Interviewer: The target is the Thoeris anti-defense 2-like domain-containing protein from Xenorhabdus.

Target sequence: MSEINKPEKTSANQNCFINPDQYKNHDVVAPVGSYPWAIIQLYLGNLMYRNDWDYPNEYIGLVPESGEGDNLPYVIKKRIHNNFEQWQPAQEDMMACDWVMY

Starting nanobody, numbered sequentially along the chain: QVQLVESGGGLVQPRGSLRLSCAASGFTSDIYAMSWYRQAPGKEREMVSTIINRNGRTNYSDSVKGRFTISRDNAKNTVYLHMNSLKPEDTAVYYCNAETWLGSPWGQGTQVTVSS

Predicted starting complex, target first:
């Protein structure tokens, strides 16, 4: 129980990146609709949106970044109709309870 | 780019079944989800079902849940919509859509008509 809130121990790592595959075999507890739940769903490969976004034309997804060497392995992109941009949450998004799975 | 070709539409009686196919070609490795949409005359295009390529998860609109099944044949880059228990309100042009990070191309559509 005491280690459930710690990153997996490897060597000390200044480039700690997420590995979405580690979520496939773990029970995850977060309230449905919350931002932590939404982010976990992104790591599991799902697309997510806020309830007042323009479904199905507006959503976010976790995308492998094209790159080599030390590039980030994944980014979050947002689709808005025909536009696709890297996305970062606003404080409002992180505090929301209206996240929906696409 | 990605090209999509739908097939399998037609005229069917109520409570009948149809299978729609959507074959994807081109840069199909960029596709992260494939969806079926439909548009009835005078209505907005609506999502019917989606399958997520990375994990195989599917979803359905409430109006088709329990009657339609989306599936994917990875070897053929083809997505199917198995439609059962069809109703007159399912009459529409059905469009396939592929989601990519460079755009979300549409097929030309295939007409499904359920006689009343």
């Amino acid at each position: 129980m005491s280690e459930i809130n710690k990153p997996e121990k490897t060597s000390a790592n200044q480039n700690c990146f997420i590995n979405p595959d580690q979520y496939k075999n773990h029970d995850v507890v977060a309230p449905v609709g919350s931002y932590p739940w939404a982010i976990i769903q992104l790591y599991l490969g799902n697309l997510m949106y806020r309830n007042d976004w323009d479904y199905p034309n507006e959503y976010i997804g976790l995308v492998p970044e094209s790159g080599e060497g030390d590039n980030l392995p994944y980014v979050i992109k947002k689709r808005i109709h025909n536009n696709f941009e890297q996305w970062q949450p606003a404080q409002e998004d992180m505090m929301a309870c209206d996240w929906v799975m696409y | 780019q990605v090209q999509l070709v739908e097939s399998g539409g037609g005229l069917v009686q109520p409570r009948g079944s149809l299978r729609l196919s959507c074959a994807a070609s081109g840069f199909t490795s960029d596709i992260y989800a494939m969806s079926w949409y439909r548009q009835a005359p005078g209505k907005e295009r609506e999502m019917v079902s989606t399958i997520i390529n990375r994990n195989g998860r599917t979803n359905y609109s409430d109006s088709v849940k329990g009657r339609f099944t989306i599936s994917r044949d990875n070897a053929k880059n083809t997505v199917y919509l198995h439609m059962n228990s069809l109703k007159p309100e399912d009459t529409a042009v059905y469009y396939c859509n592929a989601e990519t990070w460079l755009g979300s191309p549409w097929g030309q559509g295939t007409q499904v008509t359920v006689s009343s």

Designer: Every structure and binding outcome here is a prediction from a computed interface, not a measurement.

Interviewer: The binder's G103, in CDR3, only grazes target F84. Does G103→T improve predicted binding, or is it a liability?

Designer: It improves predicted binding and enters the parent sequence. Threonine still only grazes F84, but binder W101 gains contact with target L47 and Y59, while binder Y32 shifts from L47 to P64. Replacing a flexible glycine may help by settling the loop.

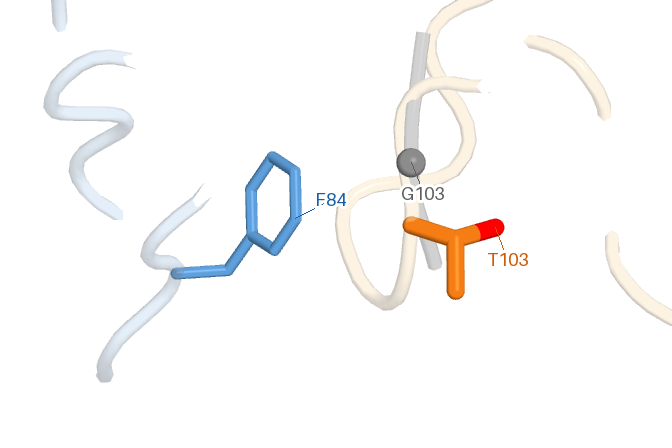
G103→T beside target F84, with the old side chain gray, the new one orange and target residues blue. Only one of the repeated predictions is pictured each time, with dashes for its possible hydrogen bonds; the description keeps to bonds found in a majority of the models.

Interviewer: Binder Y32, in CDR1, rests against target V63 and P64. Can you tell me whether Y32→I improves predicted affinity?

Designer: No, predicted affinity drops sharply, and the parent stays. The model cannot place the binder reliably, so there are no new contacts to read. Isoleucine is hydrophobic too, but its shape may suit this arrangement poorly.

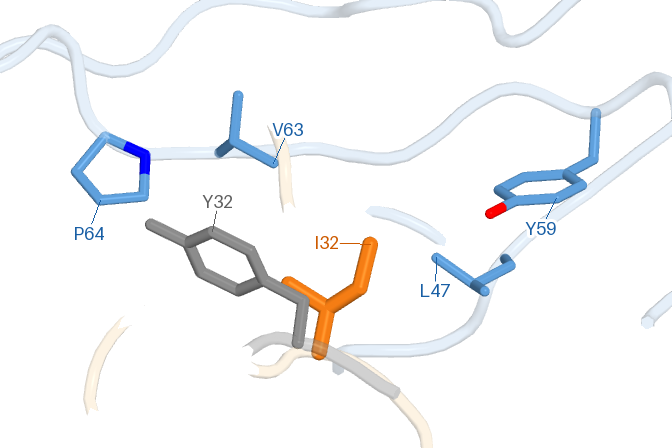
Y32→I with target L47, Y59, V63 and P64.

Interviewer: Binder N59, in CDR2, touches target Y102 and hydrogen-bonds to its backbone, while binder L102, in CDR3, brushes target K77 and F84. True or false: N59→G/L102→Y would favor binding over the parent.

Designer: False; it is predicted to disfavor binding and is dropped. Glycine holds no steady contact, and the new tyrosine merely skims target G67 and F84. Losing the asparagine's contacts is a plausible cause, though the replacements cannot be separated.

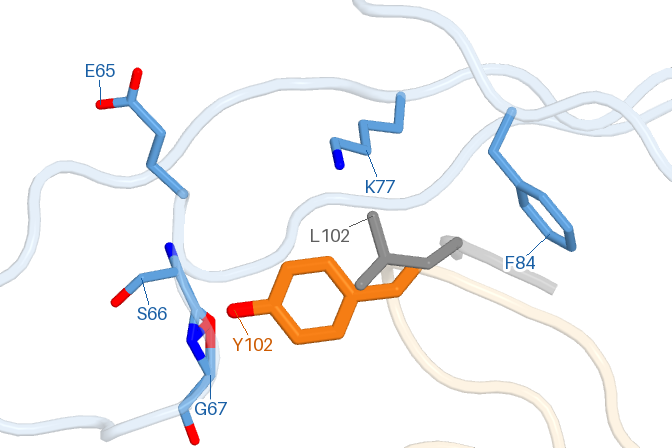
L102→Y with target G67, K77 and F84.

Interviewer: Binder I52, in CDR2, lies against L47 on a target strand. Does binding survive I52→T intact?

Designer: No, predicted binding weakens greatly, with no dependable binding geometry, so I52 stays. Threonine is smaller and more polar, and probably makes a poor partner for that leucine.

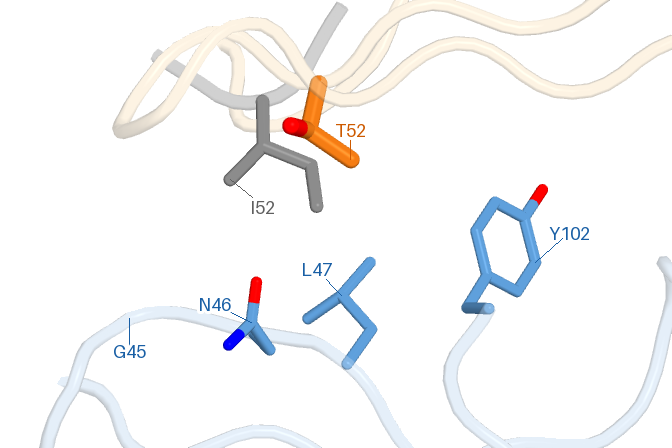
I52→T with target G45, N46, L47 and Y102.

Interviewer: Binder D30, in CDR1, hardly reaches G67 in a target loop. Say whether D30→L raises predicted binding.

Designer: It doesn't; it lowers it, and D30 stays. Leucine only brushes target G67 and E68. Binder Y32 moves from target V63 and P64 to L47 and Y59, and framework Y37 loses target P56. Leucine seems to find little to bury itself against.

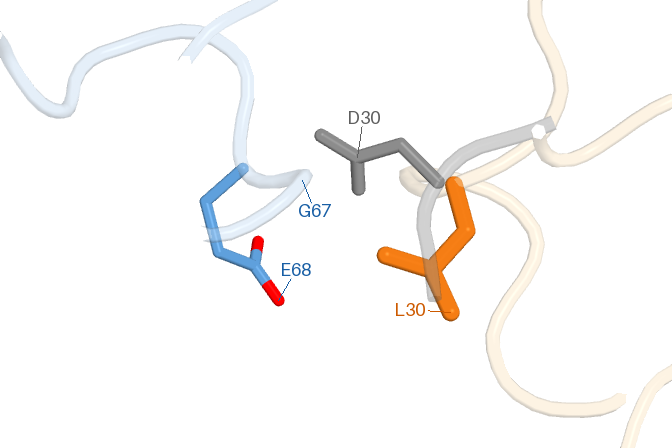
D30→L with target G67 and E68.

Interviewer: Back to binder Y32, which sits on target V63 and P64. Is Y32→R an improvement or a liability?

Designer: A large predicted liability, so it is set aside. No trustworthy arrangement of the complex emerges. A long, charged side chain may be ill suited to these nonpolar neighbors.

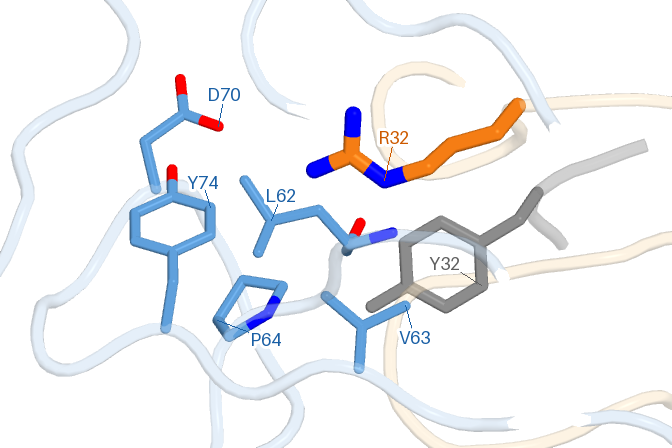
Y32→R with target L62, V63, P64 and D70.

Interviewer: Binder E99, in CDR3, hydrogen-bonds to target Y59 and forms a salt bridge with R79, while binder D30 grazes target G67. Does D30→E/E99→K improve affinity?

Designer: No, predicted affinity is steady, and the parent stays. E30 still grazes G67, and K99 puts a positive charge near R79, which would ordinarily cost something. Binder Y32 swings over to target L47 and hydrogen-bonds to Y59, perhaps compensating, but the contacts don't fully explain the result.

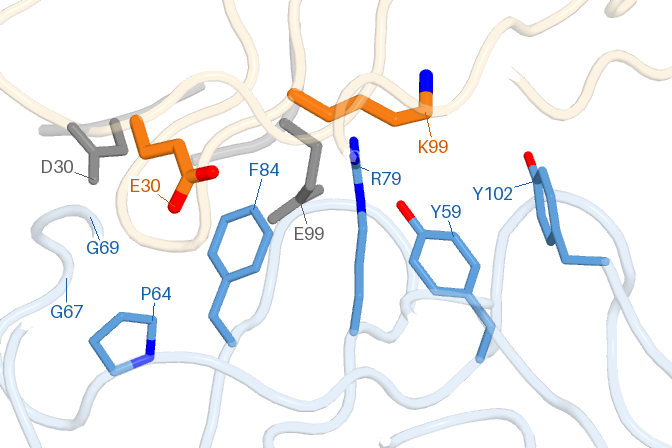
D30→E/E99→K with target Y59, G67 and R79.

Interviewer: The parent keeps Y32 on target V63 and P64, and E99 paired with target Y59 and R79. True or false: Y32→L/E99→I would favor binding.

Designer: False; predicted binding is worse, and neither is kept. L32 touches only V63, and I99 leans on target Y59 and Y102 without the polar bonds. Binder W101 loses target I60 and K78, and binder Y37 loses P56. Looser packing may be responsible, but neither replacement can be blamed alone.

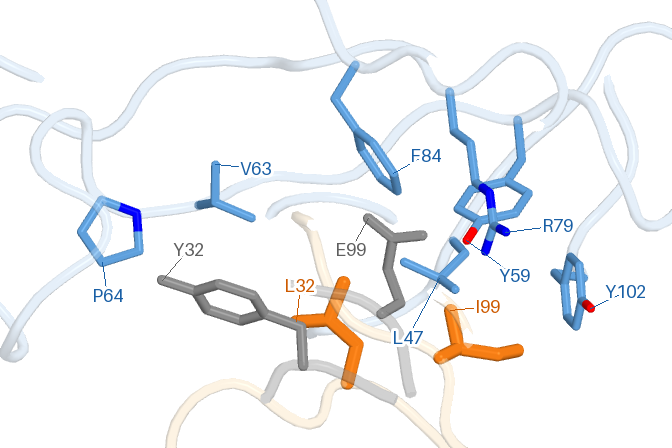
Y32→L/E99→I with target Y59, V63, P64, R79 and Y102.

Interviewer: Binder R54, in CDR2, makes only a glancing contact with P20 in a target helix. Does binding survive R54→Q intact?

Designer: Yes, intact in the prediction, though without a gain, so R54 stays. Glutamine skims target Y43, L44 and G45. The positive charge appears dispensable here.

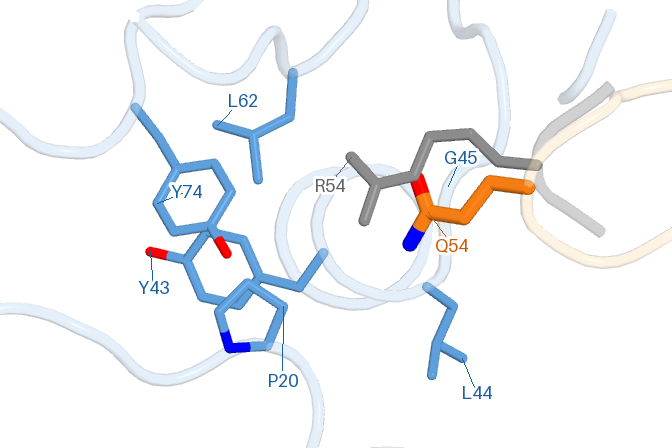
R54→Q with target P20, Y43, L44 and G45.

Interviewer: Binder W101, in CDR3, nestles against target L47, Y59, I60, G61, V63, K77, K78 and R79. Say whether W101→Y raises binding.

Designer: It doesn't; predicted binding falls steeply, and the variant is discarded. The binder's placement becomes too uncertain to interpret. One possibility is that tyrosine's hydroxyl finds no partner on this largely nonpolar patch.

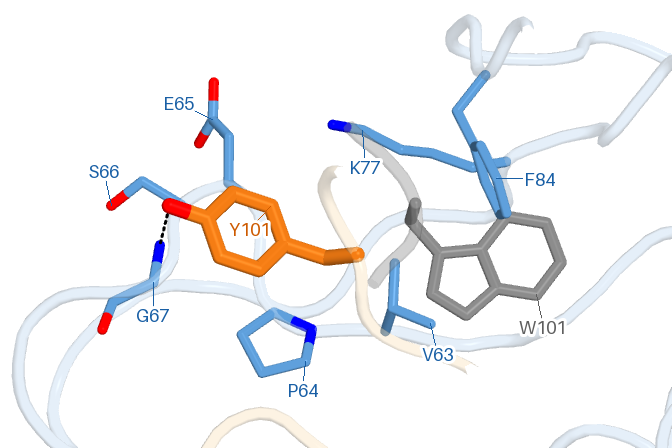
W101→Y with target V63, P64, K77 and F84.

Interviewer: Binder W101 covers that same patch, and binder L102 brushes target K77 and F84. Does W101→F/L102→I help or hurt?

Designer: It improves predicted binding, and both join the parent sequence. F101 keeps the tryptophan's contacts except R79, while I102 only grazes F84. Phenylalanine lacks tyrosine's hydroxyl, which fits a preference for a nonpolar ring, but the gain belongs to the pair.

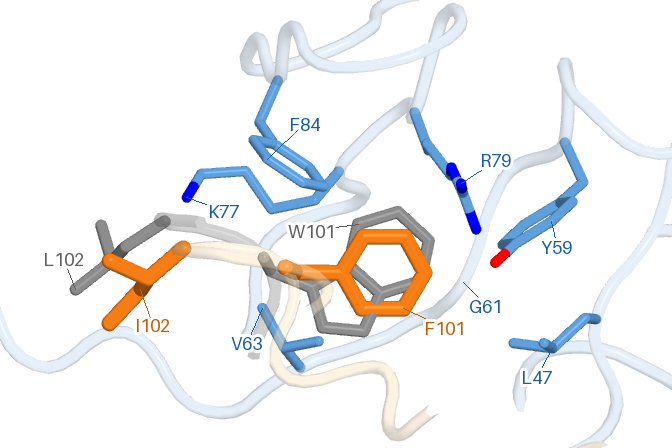
W101→F/L102→I with target L47, Y59, V63, K77 and F84.

Interviewer: Binder R57, in CDR2, hydrogen-bonds to target N46 and lies along target M101. Can you tell me whether R57→S improves affinity?

Designer: No, predicted affinity drops, so R57 remains. Serine keeps a hydrogen bond to N46 but loses M101, suggesting that arginine's long side chain provides useful packing.

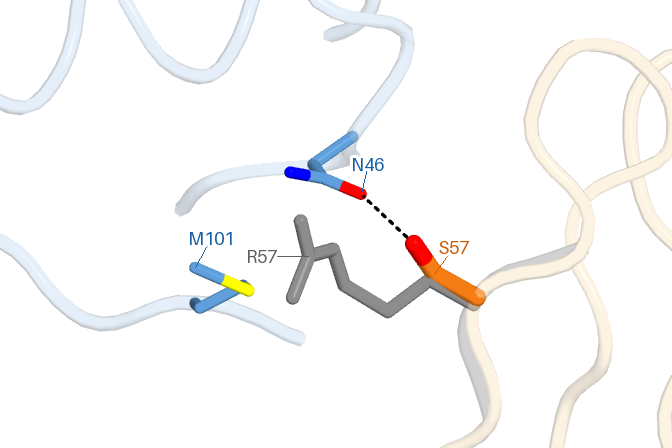
R57→S with target N46 and M101.

Interviewer: Binder I102 just reaches target F84. True or false: I102→E would favor binding.

Designer: False; predicted binding is essentially unaffected, and I102 stays. Glutamate brushes target S66, K77 and F84 without forming a salt bridge. This position seems peripheral enough to accept a charge.

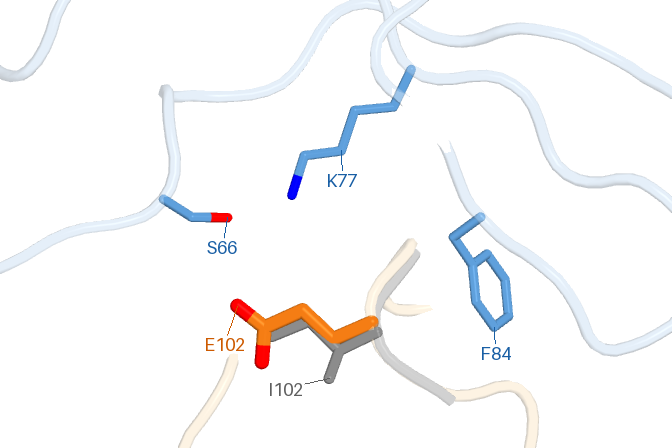
I102→E with target S66, K77 and F84.

Interviewer: Binder T103 also has only slight contact with target F84. Does binding survive T103→D intact?

Designer: Yes, the model has it about unchanged, and T103 is retained. Aspartate grazes F84 just as threonine does. That fits the idea that the earlier gain comes from restraining the backbone more than from a particular contact.

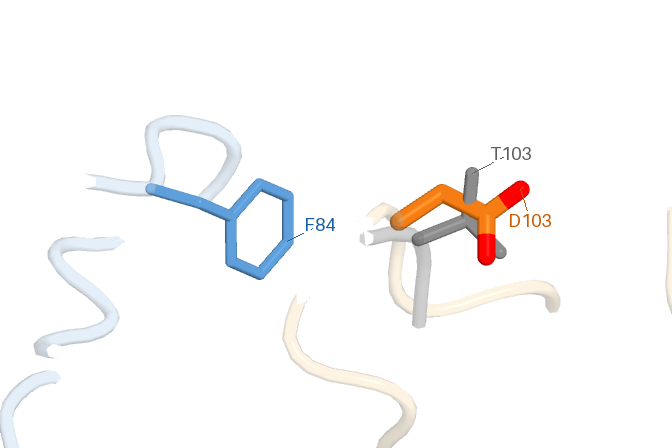
T103→D beside target F84.

Interviewer: Binder N55, in CDR2, hydrogen-bonds to target N46 and the backbone of L44. Say whether N55→T raises predicted binding.

Designer: It does, and it is carried forward. Threonine gives up the L44 bond but keeps one to N46 and fits against G45 and N46. Binder M47 gains target Y55, and binder R57 bonds to the backbone of target M101, although binder Y37 and R54 lose hydrogen bonds. A hydroxyl beside a methyl group probably suits this loop by combining bonding with close packing.

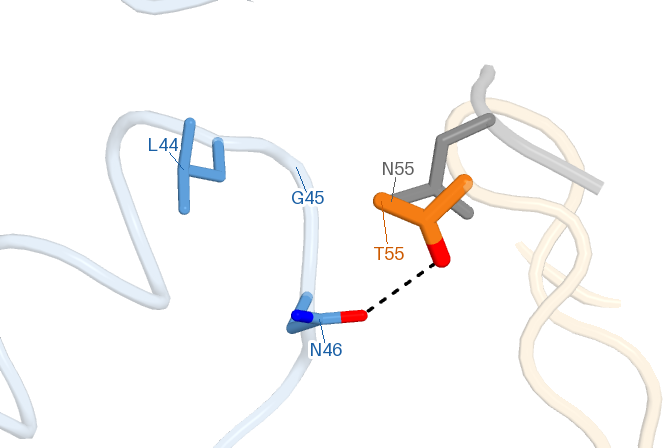
N55→T with target L44, G45 and N46.

Interviewer: Binder E99 bonds to target Y59 and R79 and touches F84, while binder I102 skims target K77 and F84. Is E99→D/I102→E an improvement or a liability?

Designer: Neither; it is predicted to be neutral, and the parent stands. D99 keeps the hydrogen bond and salt bridge, and E102 stays marginal. Binder N97 and S104 gain hydrogen bonds to target R79, while binder N59 loses its bond to target Y102. These shifts may roughly cancel.

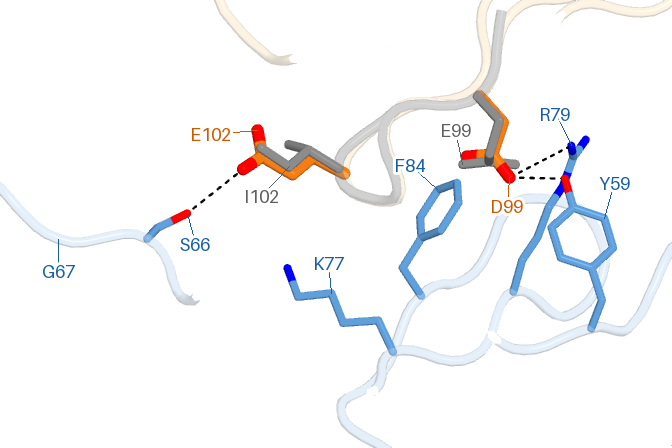
E99→D/I102→E with target Y59, K77, R79 and F84.

Interviewer: Binder A33, in CDR1, is scarcely in contact with target L47. Does A33→L improve affinity?

Designer: No, predicted affinity holds steady, so A33 stays. Leucine reaches target L47, Y59 and Y102, and the backbone of binder F101 bonds to target K77. There is apparently room, but the contacts don't explain why filling it brings no gain.

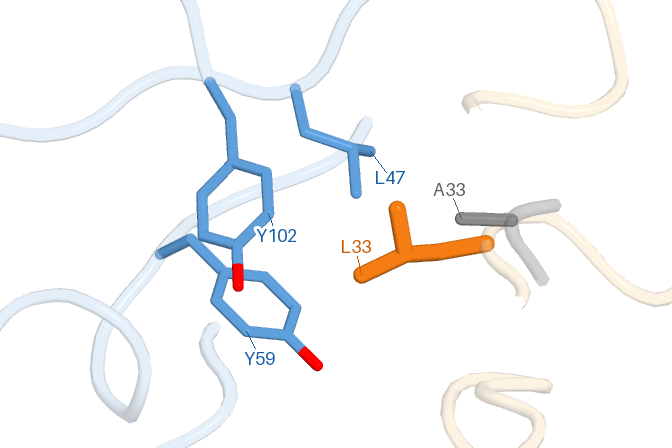
A33→L with target L47, Y59 and Y102.

Interviewer: Binder Y32 now rests on target V63. True or false: Y32→V would favor binding.

Designer: False; predicted binding is about the same, and Y32 is kept. Valine touches target L47 instead, binder N59 settles against target Y102, and binder F101 loses target I60 but bonds to K77 through its backbone. So the tyrosine ring is not essential in this parent. Why isoleucine fares so badly earlier is unclear, though the parent has changed in between.

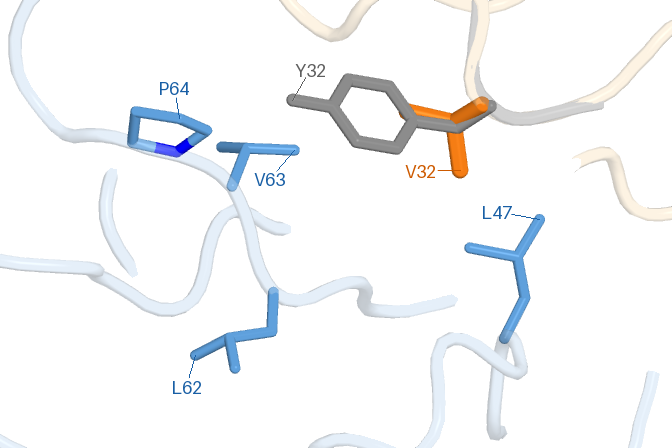
Y32→V with target L47, V63 and P64.

Interviewer: Which design comes out best overall?

Designer: The one carrying N55→T/W101→F/L102→I/G103→T. It is predicted to bind far better than the start, with moderate confidence in the modelled interface.

Final sequence: QVQLVESGGGLVQPRGSLRLSCAASGFTSDIYAMSWYRQAPGKEREMVSTIINRTGRTNYSDSVKGRFTISRDNAKNTVYLHMNSLKPEDTAVYYCNAETFITSPWGQGTQVTVSS

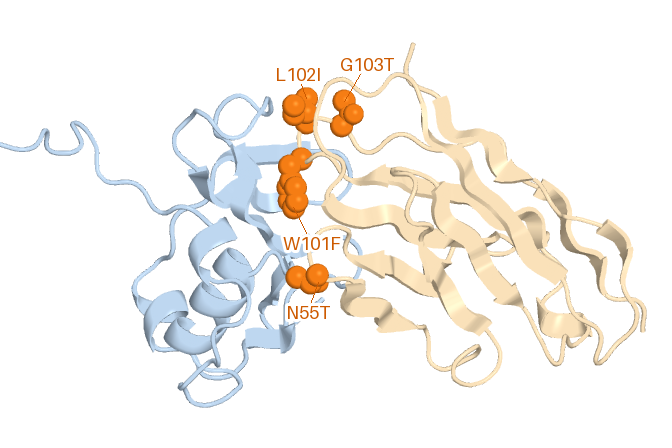
The whole final complex, with the target pale blue, the binder pale orange and side chains that differ from the start as orange spheres.

Interviewer: What does this target want from a binder?

Designer: The predictions favor nonpolar cover for the target strands around L47, Y59 and V63, supplied by a phenylalanine or tryptophan at binder position 101 and isoleucine at 52. In CDR2 they favor a compact hydrogen-bonding threonine at 55 against target G45 and N46, and a long arginine at 57 along target M101. Binder T50 and N59 meet target Y102, and framework M47 covers target Y55 and P56.

An acid at binder 99 complements target Y59 and R79, though a variant with lysine there holds level. Position 103 does better with threonine than glycine and also accepts aspartate, while 33, 54 and 102 show some tolerance.

The predictions argue against tyrosine at binder 101, threonine at 52, serine at 57 and leucine at 30. Position 32 calls for care: tyrosine serves throughout and valine is tolerated in the final background, but isoleucine and arginine are strongly disfavored in an earlier one.